Side-chain changes in a minibinder against an actinomycete methyltransferase

The target was an S-adenosyl methyltransferase from Actinomycetes: MDRPSWAPEGVDMNQASPARMYDALLGGSHNFEVDRMAAEMGKRLVPDLPRLALSNRAFLRRAVRFLVDAGITQFVDIGSGIPTVGNVHEVAQSLDPRVRVLYIDIDPVAVAHARSILRDNDNADAVEADLRKPEDLLARVRESGLIDLDRPVGLLLIAVLHLLADDDRPAERVAALRNAVVPGSYVAISHLTSELRPDDAAALGASAADSSKVGIHFRPAAAIAGMFDGWALVEPGVVELPLWRPESDRDRHEAPGRSLGLAGVGRKA

The starting design was a 73-residue minibinder: GDPFLDASLRFLAKQFSEPVQRQIREMFRELDEREQYAFLFFLLLIQNAFSGDLEKRDEAARRLIERTKRAKQ

Predicted structure:
């Protein structure tokens, strides 16, 4: 099997990744057969899983527009995944072309593809870093020369924290990021929840091993709300993905009361 | 029967040592179709997490099998 031209050398084409599985659910083209296999298994367990993925992307775009309107001129998108249509820089820069965006992902396919798209964009870049190591991640942010942590920042943690087990201490990772940004900065989080559809969450979630690398960790609403400790929640607070400040019926990819995801935005006072 | 399940089992089992491959196939035969999808999905997550470490993959798969057996009791 020939390696696709977009795949960096050294990527194991027989190893699925969350970023490529998510790309496959969205109908993207930057995934391997193993990622498509994973997406199909997920859809056989939970048939509306692609609608959840679309709903999550719609929330991302609404959150970015809200933050630009609130005066944010720089974004750090952590766990950014495979670039699709309507990326953070596209949404933000359509409103203010000087907005700076740094994409961060642990998946080298995601980073390589982002860099290819961004090669003619002086206000956006992508780096490889691991949210489990927040000091290293912050060092990479500073070294990029693109983000000034002494000015307000929009932190995006979209569909990434549920990849961290409890032993990875996800709330503490968010707190480390909060401590590194100035007042007037914002965080946007989306996270898979066990609250509304516990049987479907159980089918997709749970770790087979006690390793932080294994599993997708659906959390109760209270635990997800706790990730915003130290932030002032923007109205309406932590709600289902389609209910966070909807702009049109196009934002409704999931029926109310049926979402597997919760979302919120917080401001550092 | 399901050709997708059969192909997925063949692909995923090969990622483990031969003793664990046999245990995977034995466990798979005892599961209903929904349980089979969940079992294979977790095997794929294990392969993803431990791609460079066969011993850890095998150990995680054995833990998954033990957990799956207890759940059926």
């Amino acid at each position: 099997m020939d390696r696709p031209s977009w795949a960096p050398e050294g990527v194991d084409m027989n190893q699925a990744s969350p970023a490529r599985m998510y790309d496959a659910l969205l109908g993207g083209s930057h995934n391997f057969e193993v990622d498509r296999m994973a997406a199909e298994m997920g859809k056989r367990l939970v048939p509306d899983l692609p609608r959840l993925a679309l709903s999550n992307r719609a929330f991302l775009r609404r959150a970015v527009r809200f933050l630009v309107d609130a005066g944010i001129t720089q974004f750090v998108d952590i766990g950014s995944g495979i670039p699709t249509v309507g990326n953070v820089h596209e949404v933000a820069q359509s409103l203010d072309p000087r907005v700076r965006v740094l994409y961060i992902d642990i998946d080298p396919v995601a980073v390589a593809h982002a860099r290819s798209i961004l090669r003619d964009n002086d206000n956006a870049d992508a780096v490889e870093a691991d949210l489990r190591k927040p000091e290293d991640l912050l060092a990479r942010v500073r070294e990029s020369g693109l983000i000034d942590l002494d000015r307000p920042v929009g932190l995006l943690l979209i569909a990434v924290l549920h990849l961290l087990a409890d032993d990875d201490r996800p709330a503490e990772r968010v707190a480390a990021l909060r401590n590194a940004v100035v007042p007037g900065s914002y965080v946007a989080i989306s996270h898979l929840t066990s609250e509304l559809r516990p049987d479907d969450a159980a089918a997709l979630g749970a770790s087979a091993a006690d390793s932080s690398k294994v599993g997708i960790h659906f959390r109760p609403a209270a635990a997800i709300a706790g990730m915003f400790d130290g932030w002032a929640l923007v109205e309406p607070g932590v709600v289902e993905l389609p209910l966070w400040r909807p702009e049109s019926d196009r934002d409704r990819h999931e029926a109310p009361g049926r979402s597997l995801g919760l979302a919120g935005v917080g401001r550092k006072a | 029967g399901d050709p997708f399940l059969d192909a997925s089992l063949r692909f995923l089992a090969k990622q483990f040592s031969e003793p664990v491959q046999r245990q995977i196939r034995e466990m798979f035969r005892e599961l209903d179709e929904r349980e089979q999808y969940a079992f294979l999905f977790f095997l794929l997550l294990i392969q993803n997490a431990f791609s460079g470490d066969l011993e850890k993959r095998d150990e995680a798969a054995r833990r998954l099998i033990e957990r799956t057996k207890r759940a059926k009791q």

The target site combined a largely nonpolar helical surface, running from Val34 to Leu45, with a loop around Gln15 and a helix and loop spanning Ala202 to Ile216. The binder met it mainly with its first and third helices. Nothing was measured in a laboratory; all structures and effects were computed. Each step was built on, and compared with, the current lead, the best design up to that point.

The first step put alanine in place of Phe41, phenylalanine in place of Leu44 and glycine in place of Gln47, all in the binder's third helix, and predicted binding was far weaker. Phe41 had rested against target Met21, Met41, Leu204 and Ile216, and Leu44 against target Ala16, Ala38 and Met41. The variant could not be placed reliably, so a cavity, crowding and a loosened helix were only possible explanations.

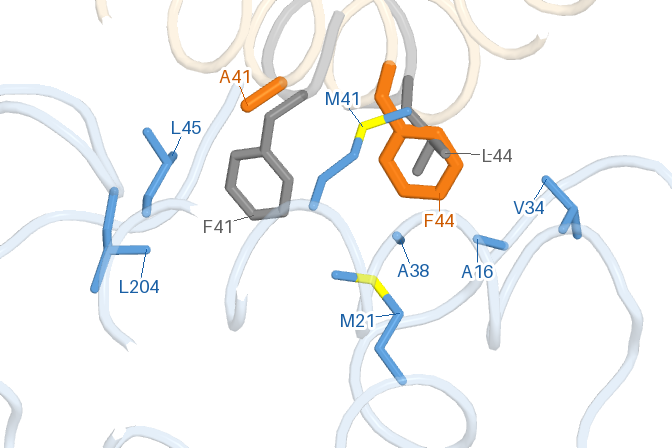
Phenylalanine in place of Leu44 and alanine in place of Phe41, with old side chains gray, new ones orange and target residues, including Met21, Ala38 and Met41, blue. Throughout, dashed lines are the polar contacts of just the one model drawn; the text goes by what most predictions agree on, which may be fewer bonds.

Proline in place of Ser51 was predicted to boost binding and gave the new current lead. This loop position lost its hydrogen bond to target Gln15, while binder Gln47 gained a backbone hydrogen bond to that residue. Proline may have stiffened the loop in a useful shape.

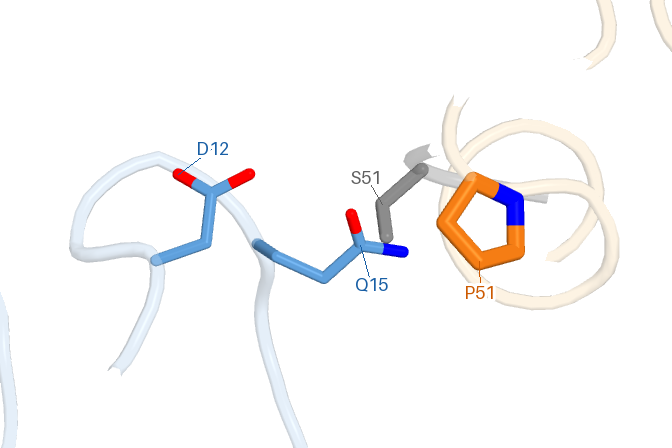
Proline in place of Ser51, beside target Asp12 and Gln15.

With threonine in place of Tyr37, predicted affinity was higher, and the change was kept. The smaller third-helix residue still touched target Met41, Arg44 and Leu45, though it lacked tyrosine's hydrogen bond to the arginine. Binder Arg34 gained packing against target Leu45, suggesting that less bulk allowed a closer fit.

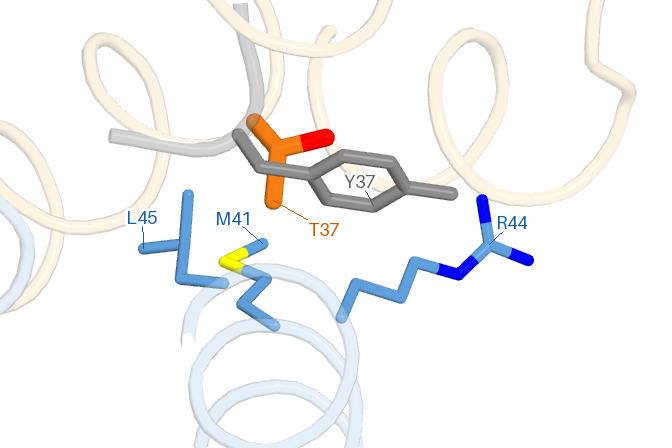
Threonine in place of Tyr37, with target Met41, Arg44 and Leu45.

A variant with serine in place of Leu12, lysine in place of Thr37 and methionine in place of Leu44 was predicted to bind far worse. No dependable bound arrangement emerged. Serine may have forfeited Leu12's nonpolar contact with target Met37, and lysine may have been repelled by target Arg44, but no single change could be blamed.

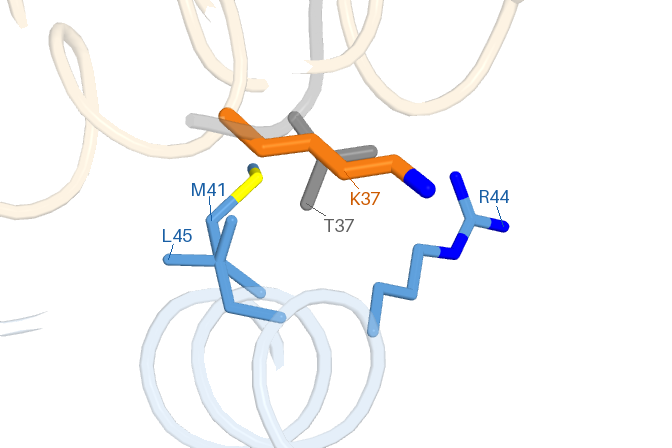
Lysine in place of Thr37, with target Met41, Arg44 and Leu45.

Glutamine in place of Phe4, methionine in place of Leu40 and glutamine in place of Arg63 were together predicted to weaken binding greatly. On the first helix, Phe4 had covered target Met37, Glu40, Met41 and Arg44, whereas glutamine only hydrogen-bonded to the arginine. Binder Met40 retained contact with target Met41, and Gln63 reached target Ala209, leaving the lost aromatic packing as the likeliest cause.

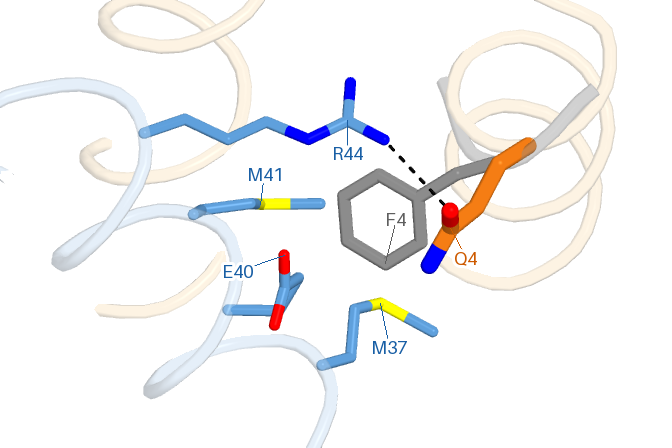
Glutamine in place of Phe4, near target Met37, Glu40, Met41 and Arg44.

The next step put threonine in place of Phe11, isoleucine in place of Leu12 and isoleucine in place of Ala49, and predicted affinity was lower. Phe11 had spanned target Asn14, Val34 and Met37, but threonine reached only the methionine. Both isoleucines preserved their positions' contacts, although binder Phe50 parted from target Val214 and some third-helix packing was lost. The missing ring plausibly contributed.

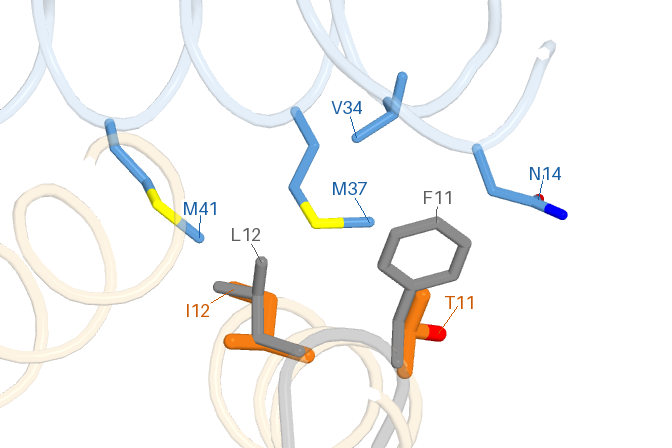
Threonine in place of Phe11 and isoleucine in place of Leu12, with target Asn14, Val34 and Met37.

Arginine in place of binder Ala38 left predicted binding about the same and was not retained. Alanine had grazed target Leu45, while arginine lay against target Leu45 and Ala203 and hydrogen-bonded to the backbone of Ala202. The cost of ordering a long side chain may have offset these contacts.

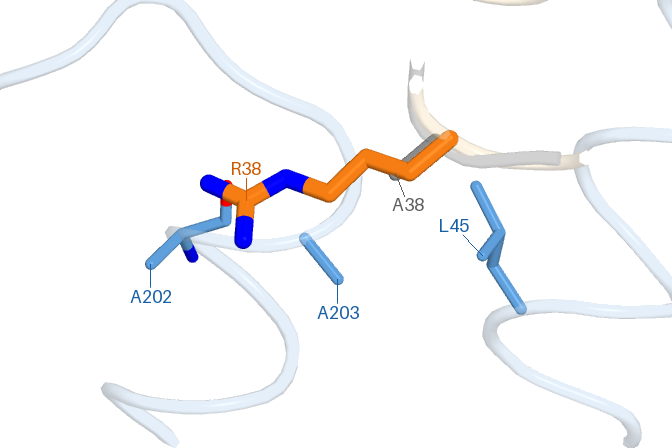
Arginine in place of Ala38, with target Leu45, Ala202 and Ala203.

Serine in place of Leu12, glycine in place of Arg34 and histidine in place of binder Leu45 were predicted to diminish binding sharply. Serine lost contact with target Met37, and glycine gave up arginine's hydrogen bond to the backbone of target Leu45, along with most of its packing there. Histidine still met target Gly215, though with a more polar surface. Any of these could have mattered.

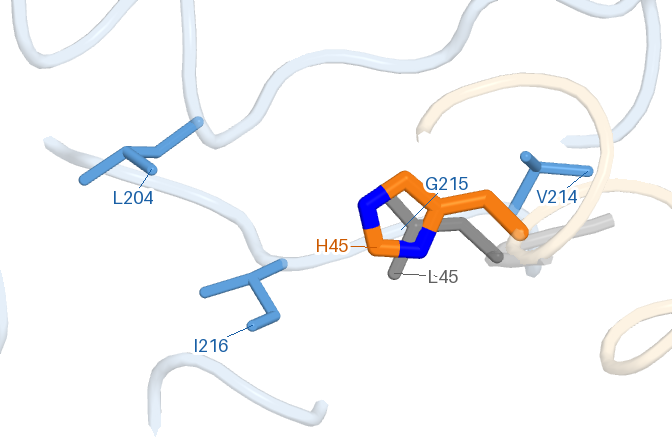
Histidine in place of binder Leu45, near target Leu204, Val214, Gly215 and Ile216.

Valine in place of Leu44 was predicted to strengthen binding and entered the current lead. Leucine had touched target Ala16 and Ala38, and valine kept only the latter. The contacts did not explain the gain, but limited room here would also fit the poor results of the combinations containing phenylalanine or methionine.

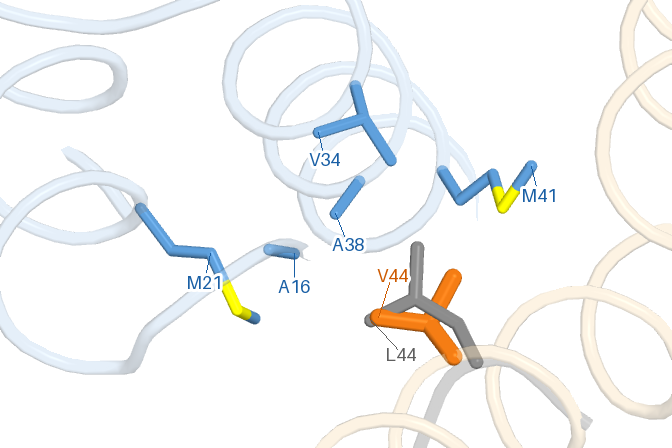
Valine in place of Leu44, among target Ala16, Met21, Val34, Ala38 and Met41.

Arginine in place of binder Ala38, tried on this background, again made little difference to predicted affinity and was set aside. It formed the same contacts with target Leu45, Ala202 and Ala203 as before.

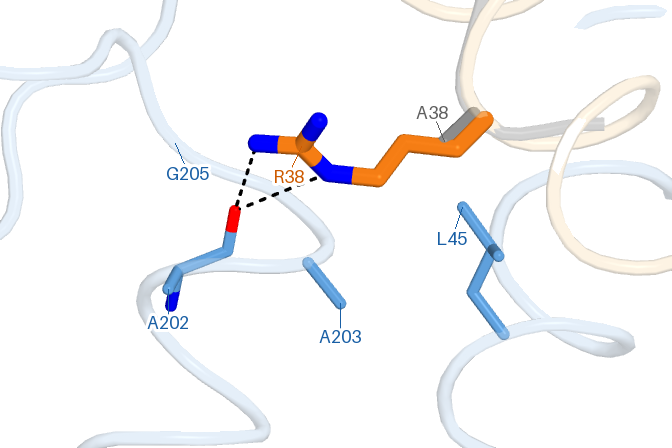
Arginine in place of Ala38, beside target Leu45, Ala202, Ala203 and Gly205.

When arginine in place of Ala38 was combined with alanine in place of Asn48 and glutamate in place of Arg63, predicted binding was stronger, and all three were carried forward. On the fourth helix, Arg63 had made no lasting contact, whereas glutamate hydrogen-bonded to target Ser211 and Ser212, whose hydroxyls and backbone amides suit a carboxylate, despite the like charge of nearby Asp210. Where Asn48 had only brushed the target, alanine nestled against target Ala16 and made a backbone hydrogen bond to target Gln15. Arg38 now also bonded to the backbone of target Ala203. Since arginine alone had been neutral, the gain probably required one or both of the other changes.

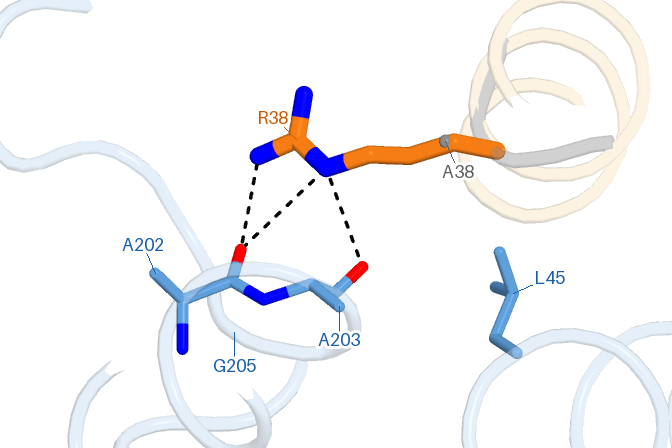
Arginine in place of Ala38, shown with target Leu45, Ala202, Ala203 and Gly205.

Leucine in place of Phe42 was predicted to bind about equally well, and the current lead stood. This third-helix position exchanged contacts with target Leu204 and Gly205 for contact with Ala208, suggesting that another nonpolar side chain could serve.

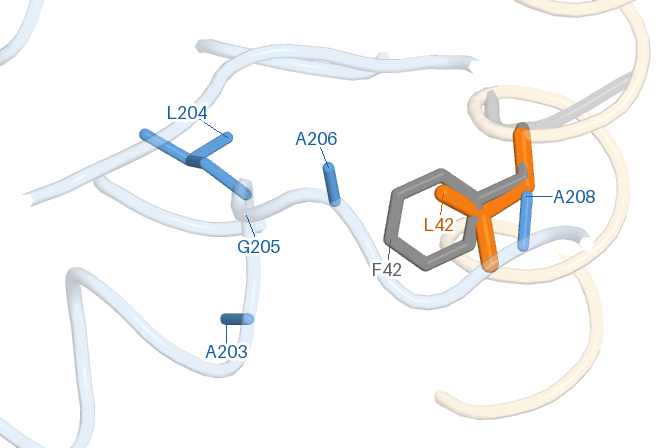
Leucine in place of Phe42, near target Leu204, Gly205 and Ala208.

Glutamate in place of Ser8 was predicted to diminish binding. Serine, on the first helix, had scarcely reached target Met37 and Met41. Glutamate pressed against Met37, while binder Leu12 lost its contact there, so a charged group may have displaced better-suited nonpolar packing.

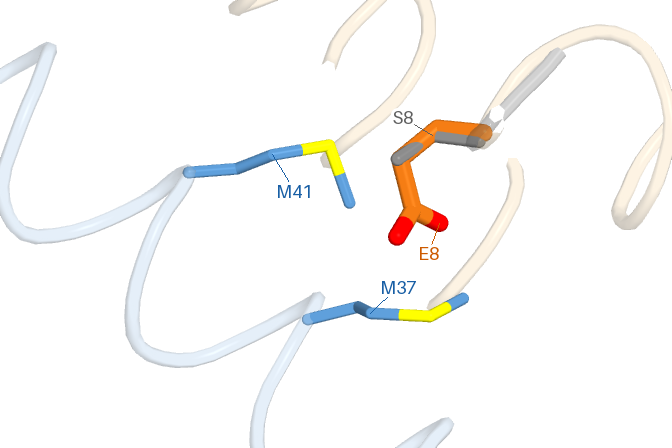
Glutamate in place of Ser8, with target Met37 and Met41.

With serine in place of Asp2, predicted affinity was essentially unchanged, and aspartate stayed. A hydrogen bond replaced the salt bridge from this loop position to target Arg44, implying that the charge was dispensable.

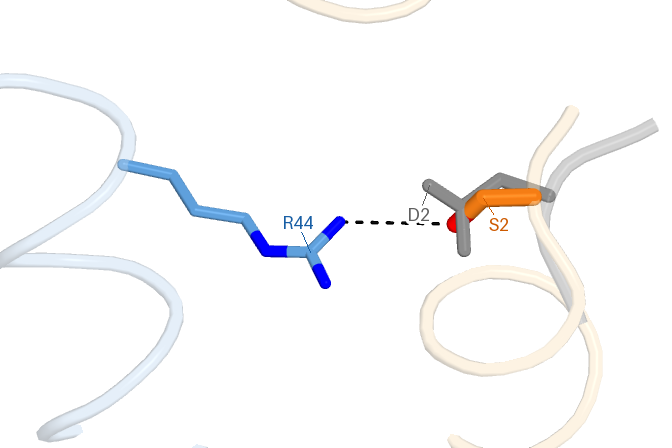
Serine in place of Asp2, beside target Arg44.

Histidine in place of Arg34 had little effect on predicted binding and was not adopted. It lost the hydrogen bond to the backbone of target Leu45 and only skimmed that residue, so the bond apparently contributed little in this design.

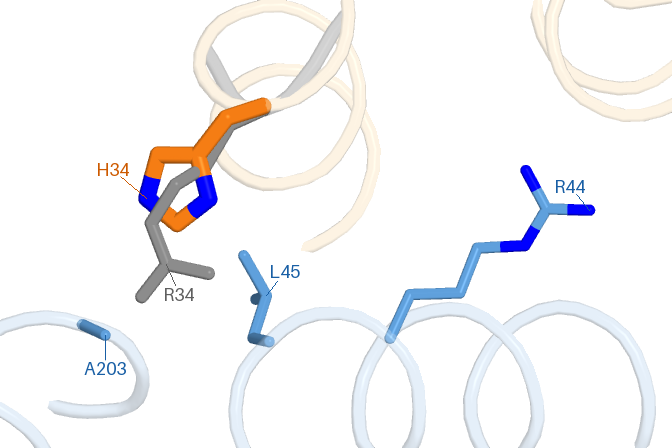
Histidine in place of Arg34, with target Arg44, Leu45 and Ala203.

The best design overall carried Thr37, Arg38, Val44, Ala48, Pro51 and Glu63, and was predicted to bind far better than the start, with a confidently modelled interface: GDPFLDASLRFLAKQFSEPVQRQIREMFRELDEREQTRFLFFLVLIQAAFPGDLEKRDEAARELIERTKRAKQ

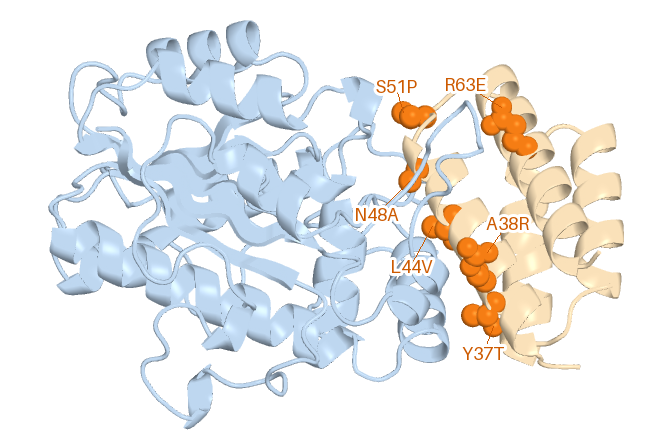
The whole final complex, with the target pale blue, the binder pale orange and side chains that differ from the start as orange spheres.

Overall, the predictions favored a nonpolar face over target Met37, Met41 and Leu204, with aromatic rings at binder positions 4, 11 and 41 and leucines at 12 and 45, although these positions were changed only in combinations. They preferred compact threonine at 37 and valine at 44, and proline at 51 beside target Gln15. Alanine at 48 and glutamate at 63, the latter facing the target's serines, were favored as a set with arginine at 38. Binder positions 2, 34 and 42 tolerated the single replacements tried. The predictions argued against glutamate at 8 and, less certainly, against removing the rings at 4, 11 and 41, serine at 12, lysine at 37 or a bulky side chain at 44.